The target is a nucleotidyltransferase domain-containing protein from an Archaeoglobi archaeon.

Target sequence: MQENLSEVKKKAEVLKKELEAKGFRIASVYLYGSHARGNWLKTSDIDLIIISDDFEGLKFLRRLDVVNEIIWRKNLGNLEVLPLTASEVEKEESAVIRDAKKYWKRIL

Starting nanobody, numbered sequentially along the chain: QVQLQESGGGLVQAGGSLRLSCAASGSVPSYYSMTWYRQAPGKQREWVATMGPRGNLRYASSVEGRFTLSRDNAKNTVYLQMNSLKPEDTAVYYCNLFTADGDYWGQGTQVTVSS

Here is the predicted structure of the unmutated complex.
């Protein structure tokens, strides 16, 4: 399967709207990983960070349950999403977050 | 353990108003979203409106400007004020409570808008 930035933005917008309908105000969405570095010809997963301060009340695994249910229900395929608060992204306490921010691209 | 009870449905003429209530009882957590859905006969369930965990409000485009959410924190109750009702609003209205620990659903309340 071949993806481009426009198709990624369309999928991200669907996910954003579904999260908003569940009460999460979405501050931003970032593309990271291999697609942010320009590797668009792979069939690999598309890596996104979704930022909402409304995740603060949820443990990370519960956030993943919510996001992955939407991905499945809306047939969004190959998205892999890190649902984080702004504070979690700013603190950079995870090596995954620090590495993602080197090349990430805001797409929403 | 949370239980939800919808109320306030009924029969009303087009152009009229109804106020739905979704009352939560049991161990209601402080962090939750409460959402109204509706389902008309022969149609898929449709999102109507949501009050998020920090009181943020969001409405489906089909109801925006006509429906208003509000909350009474002392009663753990969210209200849906439905104005300028149309026959197309006829449906069973369900409330959903999304929490850190799970989702809860009410049994629904019928709204019928006659022309």
């Amino acid at each position: 399967m071949q993806e481009n930035l426009s198709e990624v933005k369309k999928k991200a917008e669907v996910l954003k709207k579904e999260l908003e309908a569940k009460g999460f105000r979405i501050a931003s969405v970032y593309l990271y990983g291999s697609h942010a570095r320009g590797n668009w010809l792979k069939t690999s997963d598309i890596d996104l960070i979704i930022i909402s301060d409304d995740f603060e009340g949820l443990k990370f695994l519960r956030r993943l349950d919510v996001v992955n249910e939407i991905i499945w229900r809306k047939n969004l395929g190959n998205l892999e999403v890190l649902p984080l608060t702004a504070s979690e992204v700013e603190k950079e306490e995870s090596a995954v977050i620090r590495d993602a921010k080197k090349y990430w691209k805001r797409i929403l | 353990q949370v239980q939800l009870q919808e109320s306030g449905g009924g029969l009303v003429q087009a152009g009229g108003s109804l106020r739905l209530s979704c009352a939560a009882s049991g161990s209601v957590p402080s962090y939750y979203s409460m959402t109204w859905y509706r389902q008309a006969p022969g149609k898929q369930r449709e999102w109507v409106a949501t009050m998020g965990p920090r009181g943020n409000l969001r409405y489906a485009s089909s109801v925006e400007g006509r429906f208003t959410l509000s909350r009474d924190n002392a009663k753990n109750t969210v209200y849906l004020q439905m104005n300028s009702l149309k026959p197309e609003d006829t449906a069973v209205y369900y409330c959903n409570l999304f929490t850190a620990d799970g989702d809860y659903w009410g049994q629904g309340t019928q709204v019928t808008v006659s022309s």

All structures and binding verdicts here come from computation, not measurement.

## Candidate 1

Q: How does the starting nanobody, our first incumbent, respond to Tyr31→Asp in CDR1 with Ala100→Arg in CDR3?

A: The pair is predicted to weaken binding greatly. Tyr31 lay against target Leu58 and hydrogen-bonded to the Asp54 backbone, while the Ala100 backbone bonded to target Arg62. Each new charge may meet a like charge there, but the candidate cannot be docked reliably and neither substitution is isolated.

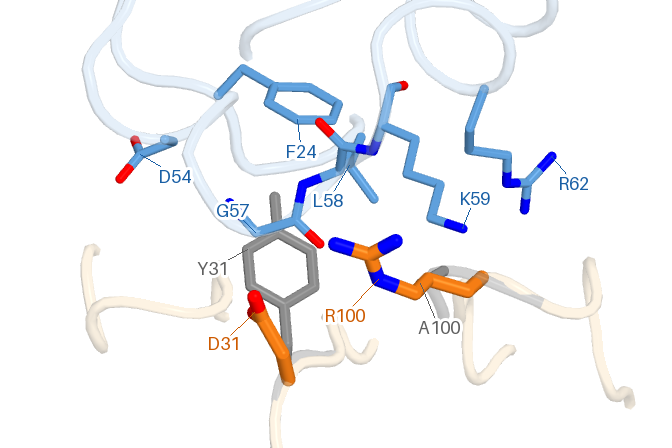
Tyr31→Asp and Ala100→Arg overlaid on the earlier pose near target Asp54, Leu58 and Arg62, with old side chains gray, new ones orange and target residues blue. The close-ups each come from a single predicted structure, whose polar contacts are dashed; only those that persist from model to model count as bonds in the text.

## Candidate 2

Q: What does Pro29→Ser do in CDR1?

A: Predicted binding is about the same, so the incumbent stays. Neither residue makes lasting contact with the target. Binder Asp103 loses its salt bridge to target Arg62, at little apparent cost.

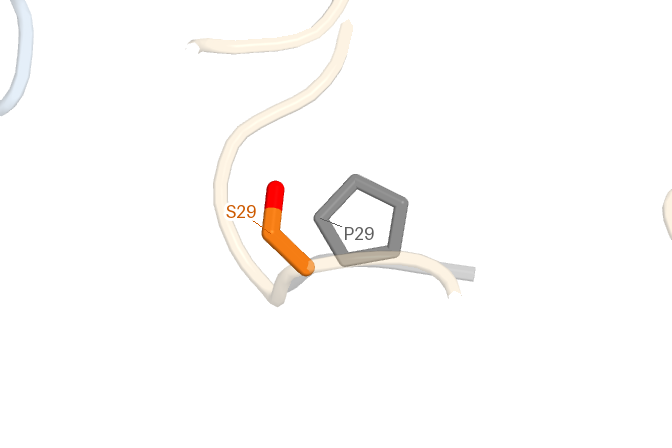
Pro29→Ser, with no target residue near enough to draw.

## Candidate 3

Q: What follows from Phe98→Ile and Gly102→Ala, both in CDR3?

A: The predicted effect is strongly negative. Phe98 nestled among target Phe24, Leu58, Arg62 and Val66, and Gly102 grazed Arg62. No dependable pose emerges. Isoleucine's branching near the backbone or alanine's added methyl could disturb the loop, but their effects cannot be separated.

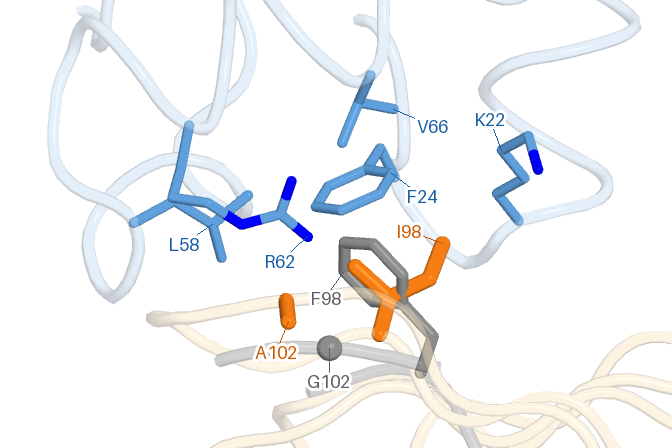
Phe98→Ile and Gly102→Ala near target Phe24, Leu58, Arg62 and Val66.

## Candidate 4

Q: How does Gly52→Val in CDR2 fare?

A: It is predicted to weaken binding sharply. Gly52 just brushed target Gly23, and with valine the nanobody's placement becomes uncertain. There may be no room for a branched side chain, or the loop may need glycine's flexibility.

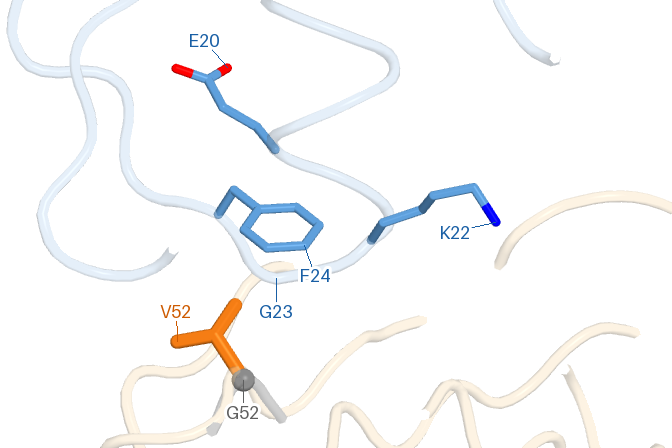
Gly52→Val overlaid on the earlier pose beside target Lys22, Gly23 and Phe24.

## Candidate 5

Q: What happens with Ala100→Ser in CDR3?

A: Predicted binding hardly moves, and the incumbent remains. Both residues hydrogen-bond to target Arg62 through their own backbone, and serine's hydroxyl finds no new partner.

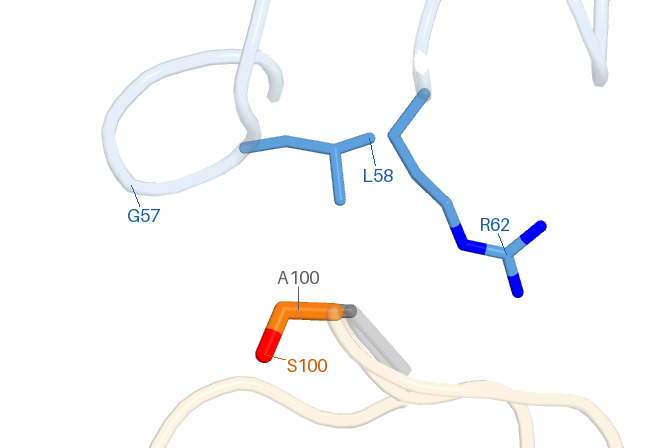
Ala100→Ser near target Gly57, Leu58 and Arg62.

## Candidate 6

Q: What comes of Thr50→Trp in CDR2 together with Phe98→Trp in CDR3?

A: The predicted effect is negative, and the nanobody docks differently. Thr50 touched target Ala21 and bonded to its backbone. Trp50 instead meets target Leu61, Leu64 and Asn68 and hydrogen-bonds to Asp65. Trp98 leaves target Phe24, Leu58 and Val66, resting against Arg62, Asp65 and Glu69. The original site may not accommodate both large rings.

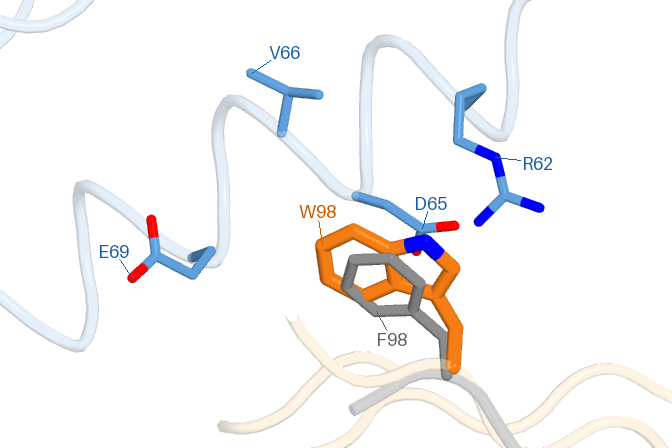
Phe98→Trp near target Arg62, Asp65, Val66 and Glu69, with the old binder overlaid on the new pose.

## Candidate 7

Q: What is the effect of Asp101→Lys in CDR3?

A: This charge reversal is predicted to weaken binding substantially. Neither residue holds a target contact, and binder Arg54 even gains a salt bridge to target Glu56, so the contacts do not explain the result. Longer-range repulsion from the basic target residues facing CDR3 is one possibility.

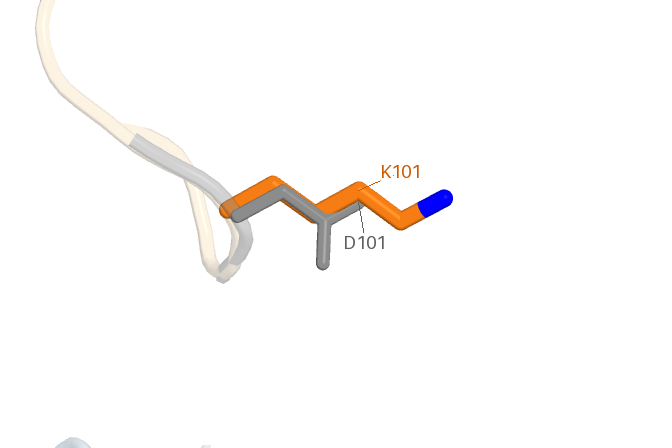
Asp101→Lys, with no target residue within drawing range.

## Candidate 8

Q: How do Tyr31→Arg in CDR1 and Arg58→Ile in CDR2 perform together?

A: Their predicted effect is heavily negative, with no trustworthy pose. Tyr31's ring against target Leu58 is gone, and isoleucine cannot reproduce the salt bridge from binder Arg58 to target Glu20. Either loss could be responsible.

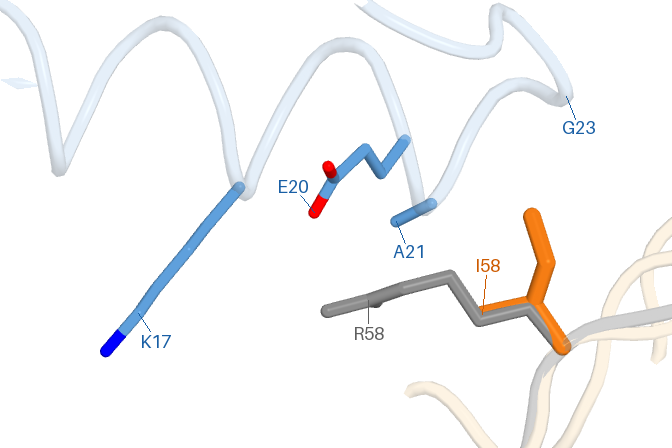
Arg58→Ile overlaid on the earlier pose near target Lys17, Glu20 and Ala21.

## Candidate 9

Q: What does Pro53→Phe do in CDR2?

A: It is predicted to strengthen binding and becomes the incumbent. Proline reached only target Gly23, whereas phenylalanine also covers Phe24 and Asp54, probably burying more surface. Elsewhere, binder Thr35 gains a hydrogen bond to the target's Ala21 backbone and binder Asp103 a salt bridge to target Lys22. Binder Asn56 loses its bond to the Gly23 backbone.

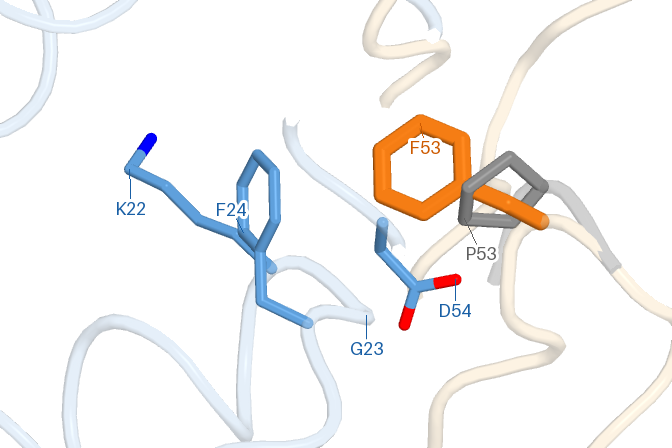
Pro53→Phe beside target Gly23, Phe24 and Asp54.

## Candidate 10

Q: What results from Arg54→Thr in CDR2 with Ala100→Asp in CDR3?

A: The predicted effect is positive, and both substitutions enter the incumbent. Thr54 still touches target Arg25, without arginine's like charge. Asp100 keeps the backbone bond to target Arg62 and adds contact with Leu58 and Lys59, including a salt bridge and a hydrogen bond to the Lys59 backbone. Binder Gly102 also gains a backbone bond to Arg62. Both substitutions plausibly suit these basic surroundings, though this candidate cannot divide the credit.

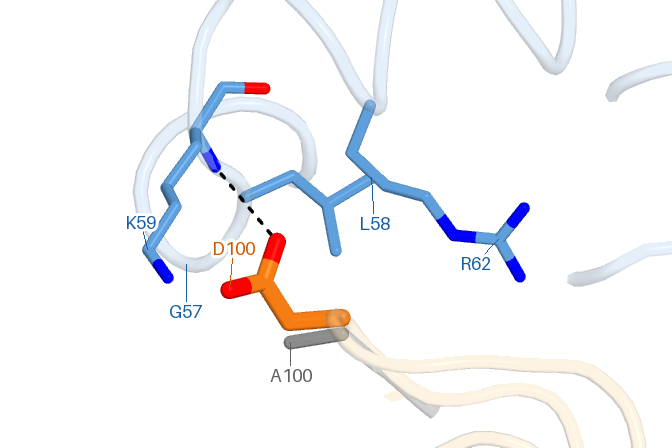
Ala100→Asp beside target Leu58, Lys59 and Arg62.

## Candidate 11

Q: How does Asp101→Glu in CDR3 compare?

A: The predicted effect is neutral, leaving the incumbent in place. Neither acid forms a persistent target contact. Set beside the lysine result, this suggests that charge matters more than length here.

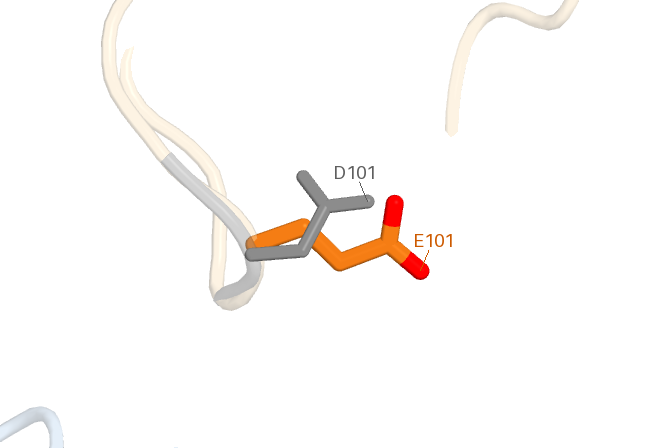
Asp101→Glu, with no target residue close enough to show.

## Candidate 12

Q: What happens with Ser33→Gly in CDR1 plus Asn56→Ile in CDR2?

A: Together they are predicted to weaken binding severely. Gly33 loses serine's hydrogen bond to the target's Lys22 backbone, and Ile56 only skims target Arg25, where asparagine sat snugly. Binder Thr50 also loses its packing against target Ala21, and binder Arg58 its salt bridge to Glu20. This edge of the interface seems to loosen, though neither substitution is tested alone.

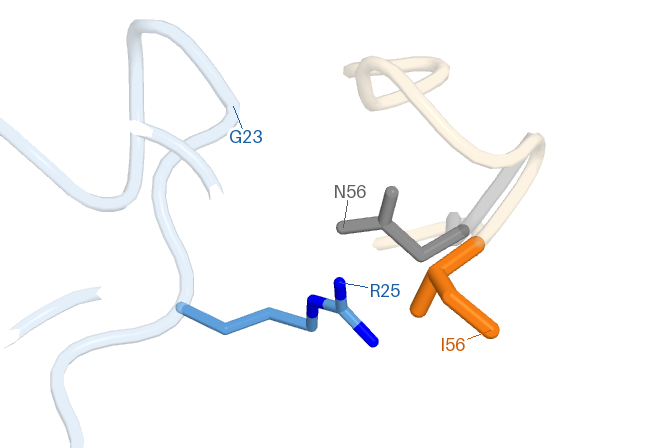
Asn56→Ile near target Gly23 and Arg25.

## Candidate 13

Q: What is the outcome of Phe98→Leu in CDR3?

A: Leucine is predicted to strengthen binding, giving a new incumbent. It keeps target Phe24 and Val66, gives up Leu58 and Arg62, and reaches Lys22. A smaller, flexible hydrophobe may fit this patch more comfortably. Isoleucine fared very differently, but it came with another substitution and on an earlier incumbent.

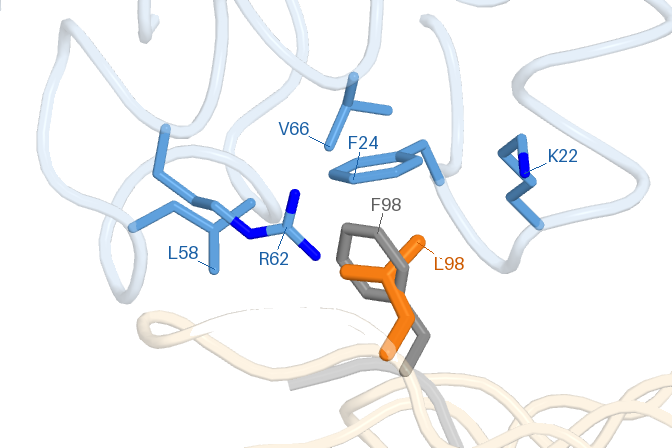
Phe98→Leu among target Lys22, Phe24, Leu58, Arg62 and Val66.

## Candidate 14

Q: What follows from Thr35→Asp in CDR1 with Asp100→Ser in CDR3?

A: The predicted effect is strongly negative, and the docking is unresolved. Serine cannot keep Asp100's salt bridge to target Lys59. Thr35 lightly touched target Ala21 and Lys22, where aspartate might bury a charge. Serine was tolerated in place of Ala100, which casts some suspicion on Asp35 without isolating it.

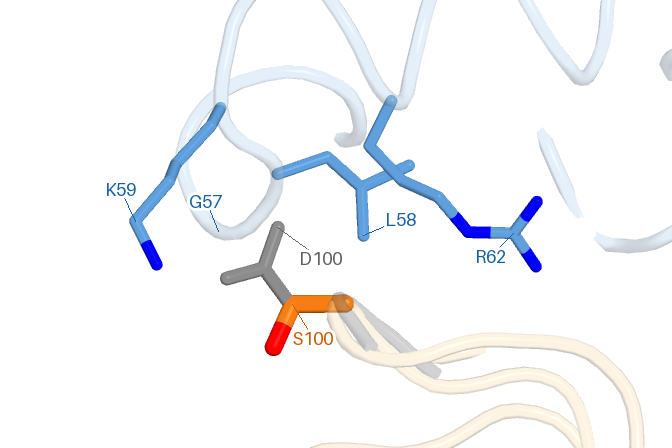
Asp100→Ser overlaid on the earlier pose near target Leu58, Lys59 and Arg62.

## Candidate 15

Q: How do Tyr31→His in CDR1 and Asp100→Trp in CDR3 fare?

A: They are predicted to weaken binding by a wide margin. His31 retains tyrosine's contact with target Gly57 but not its bond to the Asp54 backbone. Trp100 leans on target Lys59 without aspartate's salt bridge, hydrogen bond or Leu58 contact. Binder Phe53 picks up Leu58, while binder Leu98 loses Val66. The missing polar links may both contribute.

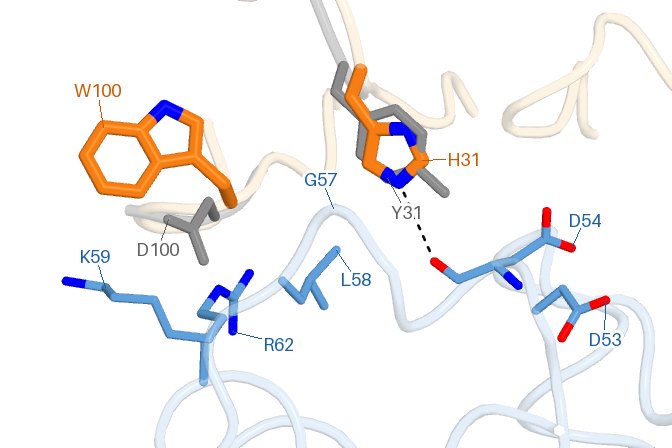
Tyr31→His and Asp100→Trp near target Asp54, Gly57, Leu58 and Lys59.

## Candidate 16

Q: What does Tyr31→Lys do in CDR1?

A: Its predicted effect is negative. Lysine merely grazes target Glu56 and Gly57, and the bond to the Asp54 backbone disappears. Target Leu58 passes from binder Asp100 to Phe53. Tyrosine's rigid ring and hydroxyl appear to suit this spot better than a flexible positive charge, despite the acids nearby.

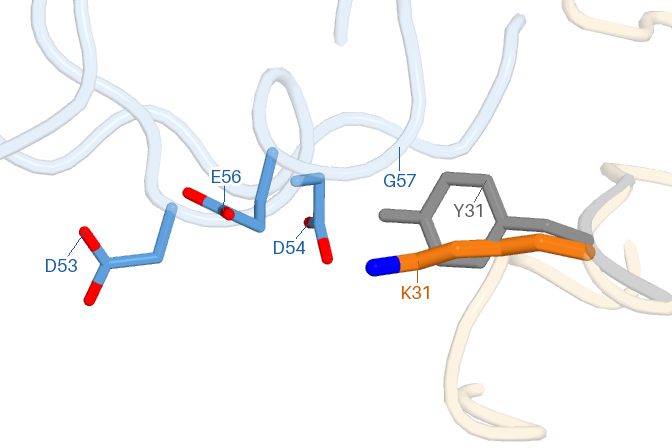
Tyr31→Lys near target Asp54, Glu56 and Gly57.

## Candidate 17

Q: What happens with Thr54→Arg in CDR2?

A: Predicted binding is essentially unchanged, so Thr54 stays. Both residues touch target Arg25. Arginine brings a like charge close to it but forms salt bridges with target Asp54 and Glu56, effects that may cancel. This points to Asp100 as the likelier source of candidate 10's gain.

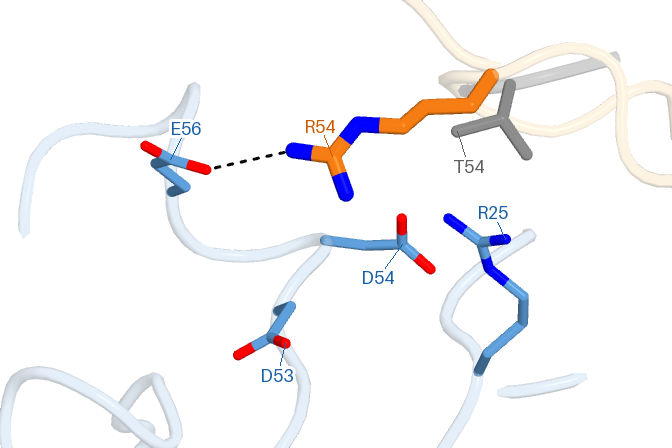
Thr54→Arg near target Arg25, Asp54 and Glu56.

## The final design

Candidate 13 is the best overall, carrying Pro53→Phe, Arg54→Thr, Phe98→Leu and Ala100→Asp. Its interface is confidently modelled, and it is predicted to bind far more strongly than the starting nanobody.

Final sequence: QVQLQESGGGLVQAGGSLRLSCAASGSVPSYYSMTWYRQAPGKQREWVATMGFTGNLRYASSVEGRFTLSRDNAKNTVYLQMNSLKPEDTAVYYCNLLTDDGDYWGQGTQVTVSS

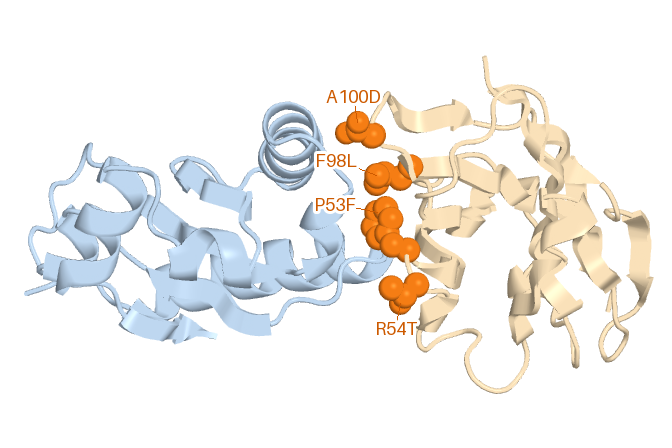
The final complex, with the target pale blue, the binder pale orange and side chains that differ from the start as orange spheres.

## What this target wants

The predictions favor hydrophobic cover around target Phe24, from an aromatic ring at binder position 53 and leucine at 98. They favor aspartate at 100, paired with target Lys59, while the backbones of binder Thr99 and Gly102 and the side chain of Asp103 engage target Arg62.

The favored design also bonds to exposed target backbone: Tyr31 to Asp54, Ser33 to Lys22, framework Trp47 and Thr50 to Ala21, and Asn56 to Gly23. Binder Arg58 pairs with target Glu20. Of these binder positions, only 31 is tested alone.

Serine is tolerated at binder position 29, either threonine or arginine at 54, and either acid at 101. The predictions argue against valine at 52, lysine at 31 or 101, and tryptophans at 50 and 98 together.